Client: The target is a NIPSNAP family protein from Microbacterium.

Target sequence: MITCVVTYTIDPARIEAFEAFARAWMDLVDRHGGIHHGYFLPSEGASDEALALFTFPSLADYEVYRTRFGVDPEFIAADRIRDESGCVLRYERTFMRPLLPSDL

Starting nanobody, numbered sequentially along the chain: QVQLQESGGGLVQAGGSLRLSCAASGSSVILLVMGWYRQAPGKQRELVAHSLRSGITYYADSVKGRFTISRDNAKNTVYLQMNSLKPEDTAVYYCNALSEGPGGGYYEYWGQGTQVTVSS

Folding the sequences together gives this model.
């Protein structure tokens, strides 16, 4: 199991567009072999930071999932939300080994 | 071959309403995404709203709360209800759709456009 941690810098004035982007991506991950653990949005503290976590069985499975980017109509539609609105200013991906409460 | 046909455009006073329709014809291909773009004179074409077949929707900030997209998947038809229209909404409105293509790719379809003019 491998978890992708995505850290976003977002435009706070575009939070509703970011939420639409997030809802589309959670659906896509779940339908394409991953488990999405959710998006975490600004509440207290920094107004422009968000986090997403999702898990695949392996990096190889994640790589197969990545082949849909830029070619699949629904992935293209999700990217157009980000690109048209400008809601995401920057992002970084980190791959980590999950240790979840359900493992206890 | 899919063809998109828009209808419902026209001239309306500011504060008025219009309902755009776009029907897909030609083949029984599944349209995974349907939506609306607009282009005002001298401006770039912009995404107004789209609807995924799953029901997930997006609206541009400039139209949110005033415009509503809906679709009838059985008829491959998408609608745009435009309320509280402003002169800034004046543009040619284009229907857009995406279908699966061969090899995991996609096809993109565009309508001819319908003029919406909002007078002050």
């Amino acid at each position: 199991m491998i978890t992708c941690v995505v850290t976003y810098t977002i435009d706070p004035a575009r939070i509703e567009a970011f939420e639409a982007f997030a809802r589309a991506w959670m659906d896509l991950v779940d339908r394409h072999g991953g488990i999405h653990h959710g998006y975490f949005l600004p509440s207290e503290g920094a107004s422009d930071e968000a986090l997403a976590l999702f898990t695949f069985p392996s990096l190889a499975d994640y790589e197969v999932y990545r082949t849909r980017f830029g070619v699949d109509p629904e992935f293209i539609a999700a990217d157009r939300i980000r690109d048209e609105s400008g809601c995401v200013l920057r992002y970084e991906r980190t791959f980590m080994r999950p240790l979840l409460p359900s493992d206890l | 071959q899919v063809q998109l046909q828009e209808s419902g455009g026209g001239l309306v006073q500011a504060g008025g309403s219009l309902r755009l329709s776009c029907a897909a014809s030609g083949s029984s291909v599944i349209l995974l995404v349907m939506g609306w773009y607009r282009q005002a004179p001298g401006k770039q074409r912009e995404l107004v709203a789209h609807s995924l077949r799953s029901g997930i929707t997006y609206y541009a900030d400039s139209v949110k709360g005033r415009f509503t997209i809906s679709r009838d998947n059985a008829k491959n038809t998408v609608y745009l209800q435009m309320n509280s229209l402003k002169p800034e909404d004046t543009a040619v409105y284009y229907c857009n759709a995406l279908s699966e293509g061969p090899g995991g790719g996609y096809y993109e379809y565009w309508g001819q456009g319908t003029q919406v003019t909002v007078s002050s």

Consultant: All structures and binding effects here are predicted from computer models, not measured.

Client: Does the variant with tyrosine 106 to glutamine, in CDR3, bind more tightly than the starting design?

Consultant: No, less tightly, by prediction. Tyr106 rests against the target's Val71, Pro73 and Ile76, whereas the glutamine variant has no reliable modelled placement. A flexible, polar side chain is probably a poor substitute for a broad ring on that nonpolar patch.

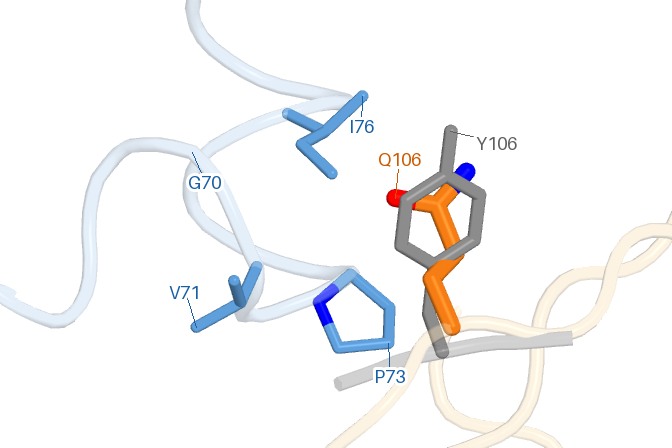
Tyrosine 106 to glutamine near target Val71, Pro73 and Ile76, with the old side chain gray, the new one orange and target residues blue. Dashes in these pictures mark polar contacts in a single prediction; the text counts only contacts that most of the models share.

Client: Suppose I introduce leucine 98 to phenylalanine, also in CDR3. What happens to binding?

Consultant: Predicted binding decreases. Leu98 touches the target's Pro73 and Ile76, and with phenylalanine the complex becomes uncertain. Both side chains are hydrophobic, so the ring's size or shape is the likely problem.

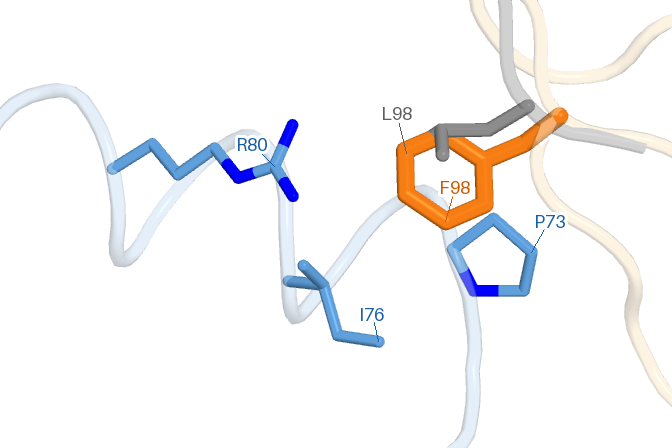
Leucine 98 to phenylalanine near target Pro73, Ile76 and Arg80.

Client: Does leucine 32 to lysine, in CDR1, retain, exceed or fall short of the starting design's binding?

Consultant: It is predicted to exceed it. Leu32 meets only the target's Pro73, while lysine also reaches Glu74. Its positive charge may suit that acidic neighbor, although no salt bridge appears between them. The binder's Glu100 also gains a salt bridge to target Arg68 and contact with Pro73. This variant becomes the current lead.

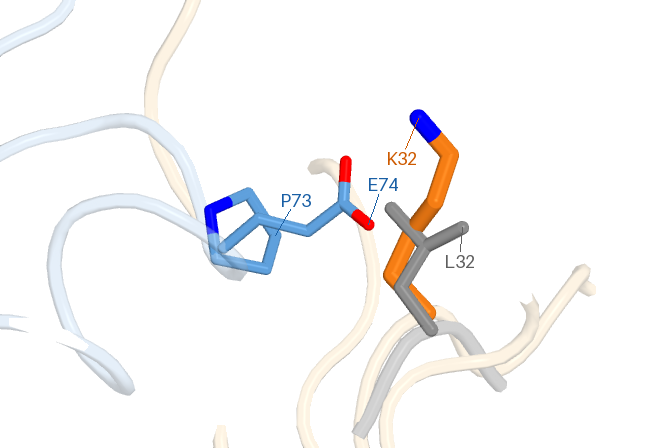
Leucine 32 to lysine beside target Pro73 and Glu74.

Client: Does glycine 105 to threonine, in CDR3, give tighter binding than the current lead?

Consultant: No, the predicted binding is about as tight. Either residue only grazes the target's Val71, so the added side chain seems to find little to do. Gly105 stays.

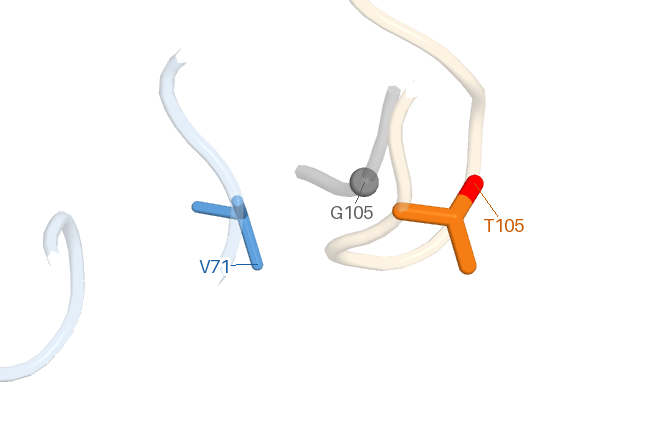
Glycine 105 to threonine near target Val71.

Client: What happens with proline 102 to glycine, in the same loop?

Consultant: Predicted binding drops sharply, and the nanobody has no dependable position on the target. Pro102 makes no lasting target contact, so contacts don't explain this. Proline restricts the backbone while glycine frees it, so Pro102 may hold CDR3 in a useful shape.

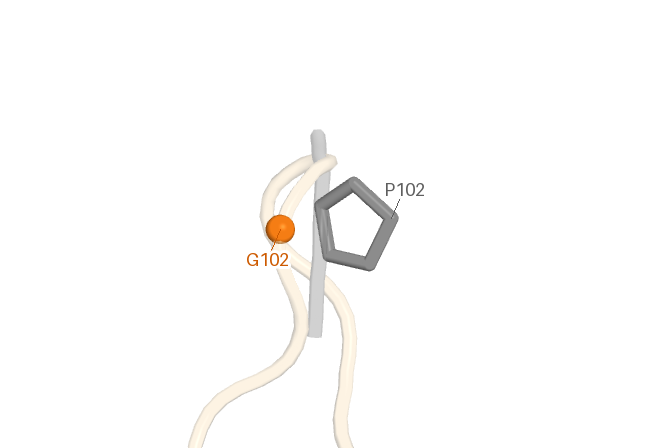
Proline 102 to glycine, with no target residue close enough to draw.

Client: How does glycine 104 to lysine, in CDR3, compare with the current lead?

Consultant: It roughly retains the predicted binding. Gly104 brushes the target's Val71 and Asp72. Lysine lies more fully against Val71 but forms no salt bridge with Asp72. The extra contact brings no evident benefit, and Gly104 stays.

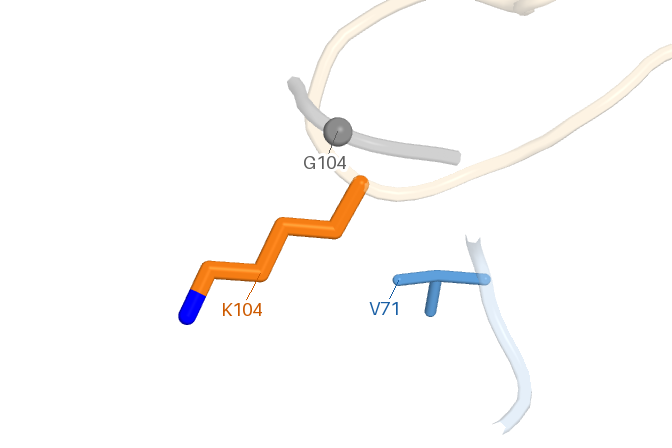
Glycine 104 to lysine beside target Val71.

Client: Does the variant with leucine 98 to asparagine bind more tightly?

Consultant: No, far less tightly in the prediction, with no convincing binding arrangement. Asparagine is close to leucine in size, but it offers a polar amide to the target's nonpolar Pro73 and Ile76. Similar size apparently isn't enough.

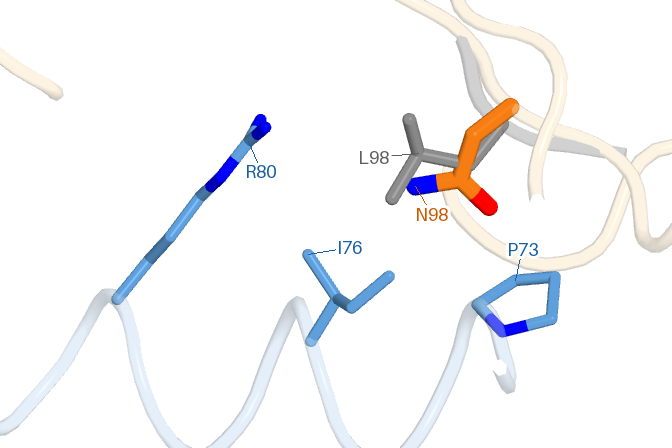
Leucine 98 to asparagine, laid onto the earlier design's pose near target Pro73, Ile76 and Arg80.

Client: And if I introduce glycine 104 to proline?

Consultant: Expected binding decreases greatly, and the model no longer settles on a complex. Glycine's light contact with target Val71 and Asp72 seems too little to account for that. Since lysine is tolerated here, I suspect the backbone: proline limits its angles and removes its amide hydrogen.

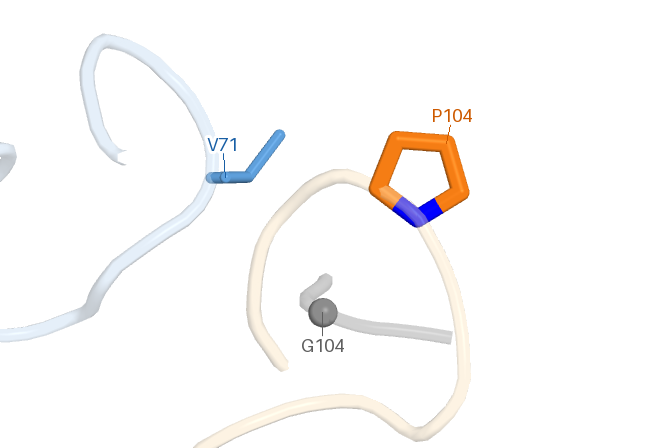
Glycine 104 to proline, laid onto the earlier design's pose near target Val71.

Client: Does valine 33 to threonine, in CDR1, match, exceed or fall short of the current lead?

Consultant: It falls far short in predicted binding. Val33 nestles against the target's Pro73, Glu74 and Ala77, while the threonine variant can't be placed with confidence. Threonine has nearly the same shape but swaps a methyl for a hydroxyl, which is probably costly to bury here.

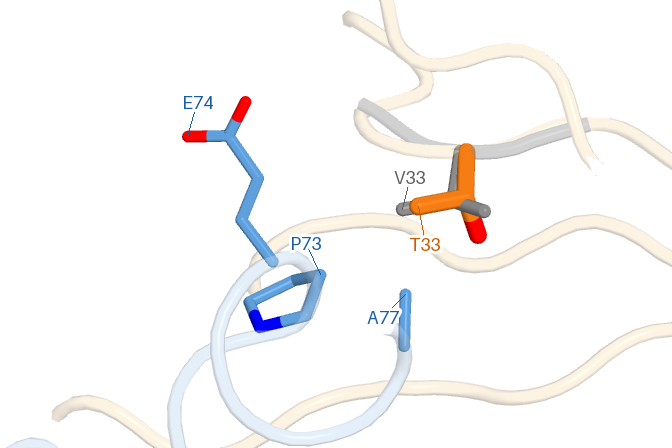
Valine 33 to threonine, laid onto the earlier design's pose near target Pro73, Glu74 and Ala77.

Client: Is binding tighter with tyrosine 106 to isoleucine?

Consultant: No, it is predicted to be much weaker. In the current lead Tyr106 covers target Pro73 and Ile76, and isoleucine yields no trustworthy pose. Taken with glutamine, this suggests the site needs a flat ring, beyond simple hydrophobicity.

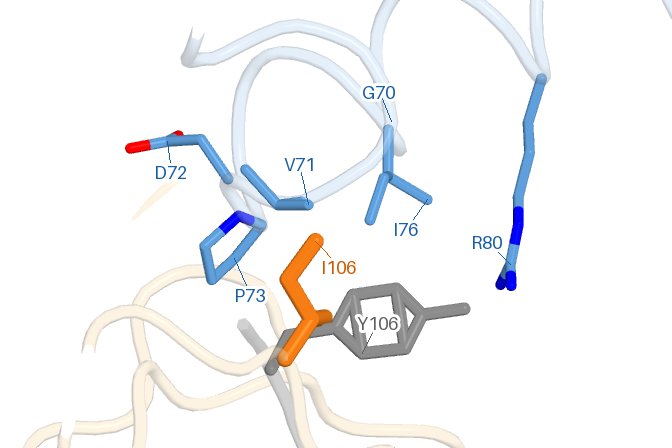
Tyrosine 106 to isoleucine, laid onto the earlier design's pose near target Val71, Pro73 and Ile76.

Client: What does leucine 98 to tryptophan do to binding?

Consultant: It lowers predicted binding steeply and leaves the docking uncertain. Tryptophan is bulkier than phenylalanine and fares worse, consistent with limited room where leucine meets the target's Pro73 and Ile76.

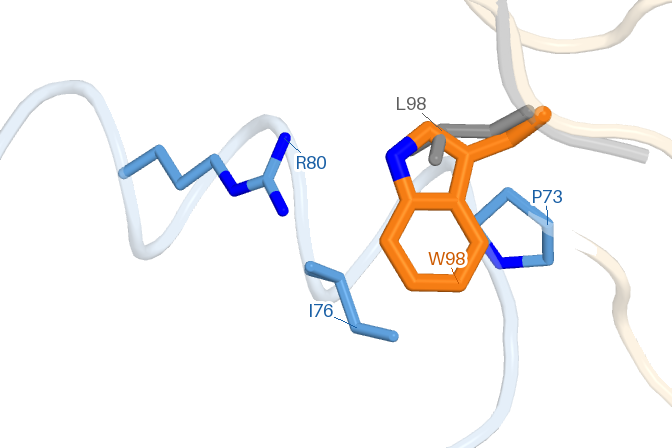
Leucine 98 to tryptophan near target Pro73, Ile76 and Arg80.

Client: Where does valine 33 to methionine stand against the current lead?

Consultant: Its predicted binding falls short. Methionine keeps valine's contact with target Ala77 but gives up Pro73 and Glu74. The binder's Leu52 also loses Glu74, and its Glu100 loses the salt bridge to Arg68. The longer chain may unsettle its neighbors, so this position seems to need compactness as well as nonpolar character.

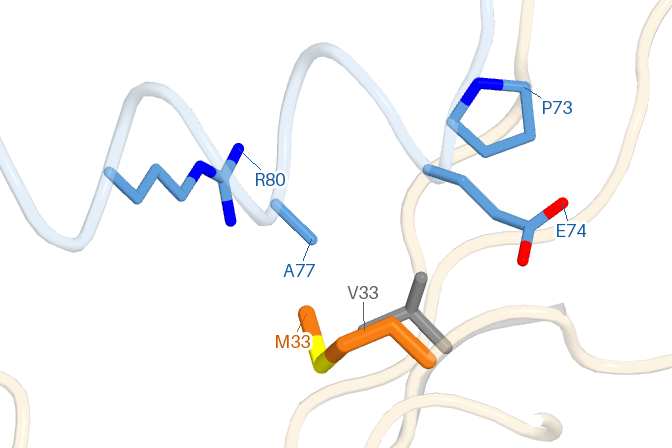
Valine 33 to methionine near target Pro73, Glu74 and Ala77.

Client: Does leucine 52 to phenylalanine, in CDR2, make the nanobody bind more tightly?

Consultant: Yes, more tightly, as modelled. Leu52 touches only the target's Glu74, while phenylalanine adds Ala24, Ala77, Ala78 and Ile81. Those small alanines plausibly leave a hydrophobic hollow that a ring can fill. Within the binder, His50 trades contact with target Ile81 for Arg80, Val33 loses Pro73, and Asp61 is no longer close to the like-charged Glu16. The current lead now carries Lys32 and Phe52.

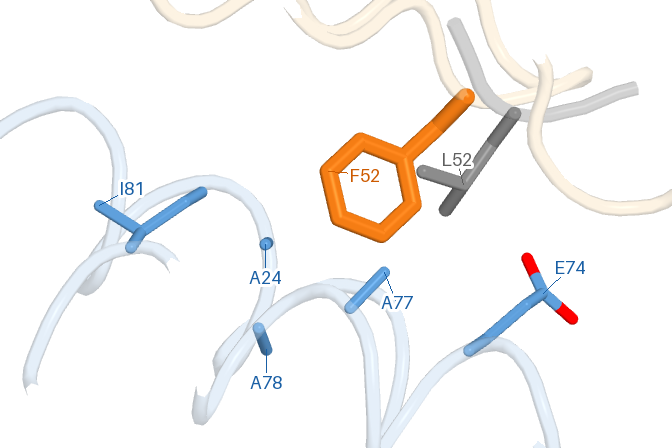
Leucine 52 to phenylalanine among target Ala24, Glu74, Ala77, Ala78 and Ile81.

Client: Suppose I now introduce lysine 32 to phenylalanine. What happens?

Consultant: Computed binding decreases. Lysine lies along target Pro73 and Glu74, but the ring finds no consistent contact. The binder's Val33 regains Pro73 but loses Ala77, its Ile56 loses Ala24, and its Tyr106 loses Pro73. Its Arg53 gains a salt bridge to target Asp72 while approaching the like-charged Arg31. Lysine beats both hydrophobic residues here, perhaps because of the acidic surroundings.

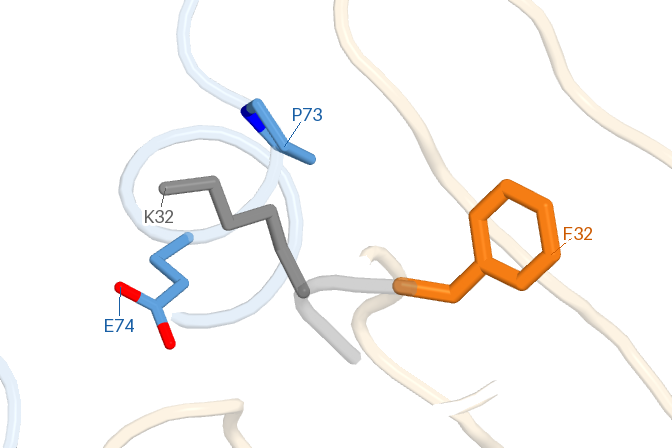
Lysine 32 to phenylalanine near target Pro73 and Glu74.

Client: Does leucine 98 to aspartate retain the current lead's binding, exceed it or fall short?

Consultant: It is predicted to fall far short. Leucine now leans on target Pro73, and aspartate gives no credible complex. Even with the target's Arg80 nearby, a charge on this nonpolar surface probably costs too much in lost hydration.

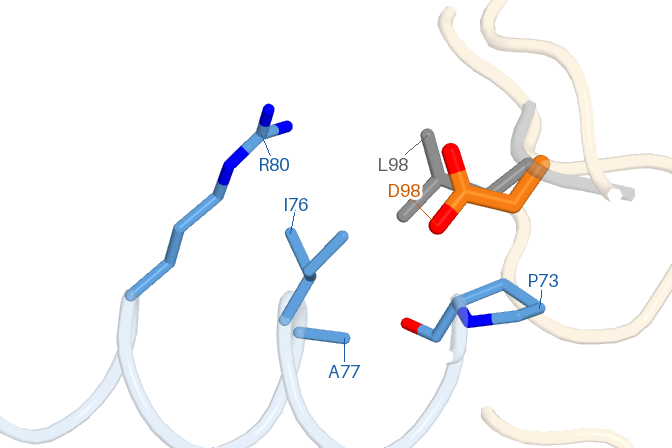
Leucine 98 to aspartate, laid onto the earlier design's pose near target Pro73, Ile76, Ala77 and Arg80.

Client: Does the variant with histidine 50 to tyrosine, in CDR2, bind more tightly?

Consultant: Yes, tighter binding is predicted. Tyrosine keeps histidine's contacts with the target's Ala77 and Arg80 and adds a hydrogen bond to Arg80. The binder's Leu98 gains Ala77, though its Tyr37 loses its own hydrogen bond to Arg80 and its Phe52 loses Ala78. Tyrosine's combination of packing and hydrogen bonding seems to outweigh those losses. Tyr50 joins the current lead.

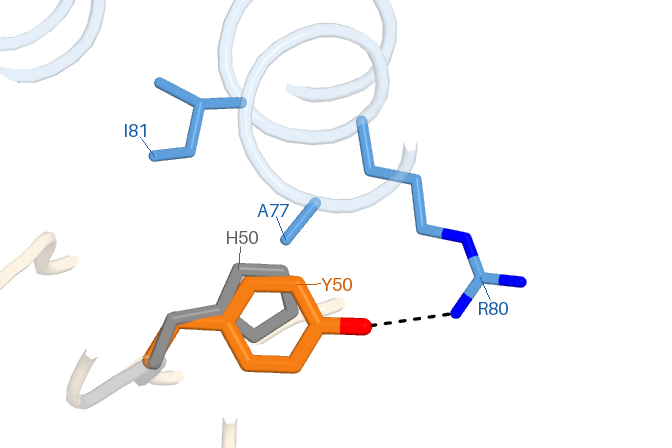
Histidine 50 to tyrosine near target Ala77, Arg80 and Ile81.

Client: What happens with glutamate 108 to tryptophan, in CDR3?

Consultant: Predicted binding decreases dramatically, and no reliable pose emerges. Glu108 forms a salt bridge with the target's Arg80, which tryptophan cannot do. The lost charge, the added bulk or both could be responsible.

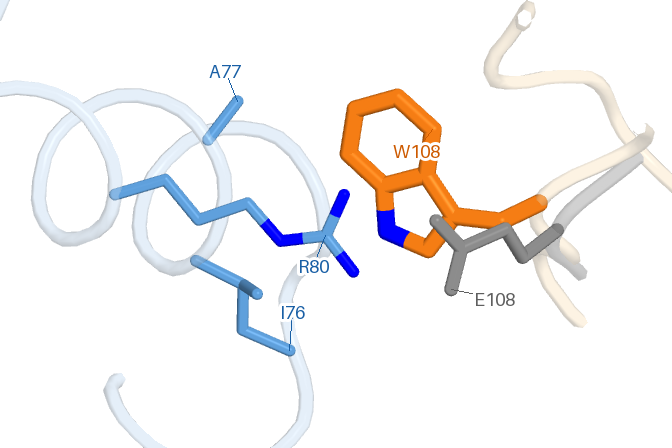
Glutamate 108 to tryptophan near target Ile76, Ala77 and Arg80.

Client: How does tyrosine 106 to phenylalanine compare with the current lead?

Consultant: It retains about the same predicted binding. Phenylalanine covers target Val71, Pro73 and Ile76 as tyrosine does, although the backbone hydrogen bond to Val71 is no longer seen. Alongside glutamine and isoleucine, this suggests that the ring matters and the hydroxyl is dispensable. Tyr106 stays.

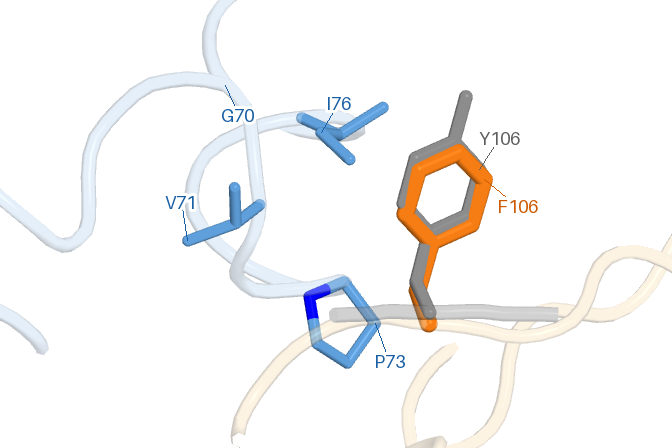
Tyrosine 106 to phenylalanine beside target Val71, Pro73 and Ile76.

Client: Which design is best overall?

Consultant: The one combining leucine 32 to lysine, leucine 52 to phenylalanine and histidine 50 to tyrosine. It is predicted to bind far better than the starting design, and its interface is modelled with confidence.

Final sequence: QVQLQESGGGLVQAGGSLRLSCAASGSSVILKVMGWYRQAPGKQRELVAYSFRSGITYYADSVKGRFTISRDNAKNTVYLQMNSLKPEDTAVYYCNALSEGPGGGYYEYWGQGTQVTVSS

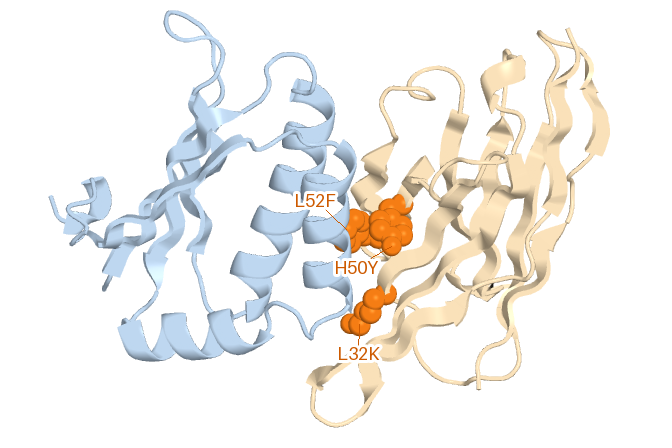
The final complex, with the target pale blue, the binder pale orange and the side chains that differ from the start as orange spheres.

Client: What does this target want from a binder?

Consultant: The predictions favor close coverage of the target helix running from Pro73 to Glu84, plus the adjoining Val71. On the binder, that means compact, nonpolar valine at 33, leucine at 98, and tyrosine or phenylalanine at 106. Phenylalanine at 52 spans the gap from that helix to target Ala24.

The target's charged residues appear to reward complementary partners: lysine at 32 beside Glu74, and tyrosine at 50 and glutamate at 108 for Arg80. In the model, the binder's Leu47, Ile56 and Tyr58 add packing, and its Asp61 and Lys64 pair with target Arg14 and Glu16, though no variant tests these.

The predictions argue against polar replacements at 33, 98 and 106, extra length at 33, rings at 32 and 98, isoleucine at 106 and tryptophan at 108. Positions 104 and 105 each tolerate a side chain without gain, but CDR3's backbone appears sensitive, so the predictions favor keeping proline at 102 and avoiding it at 104.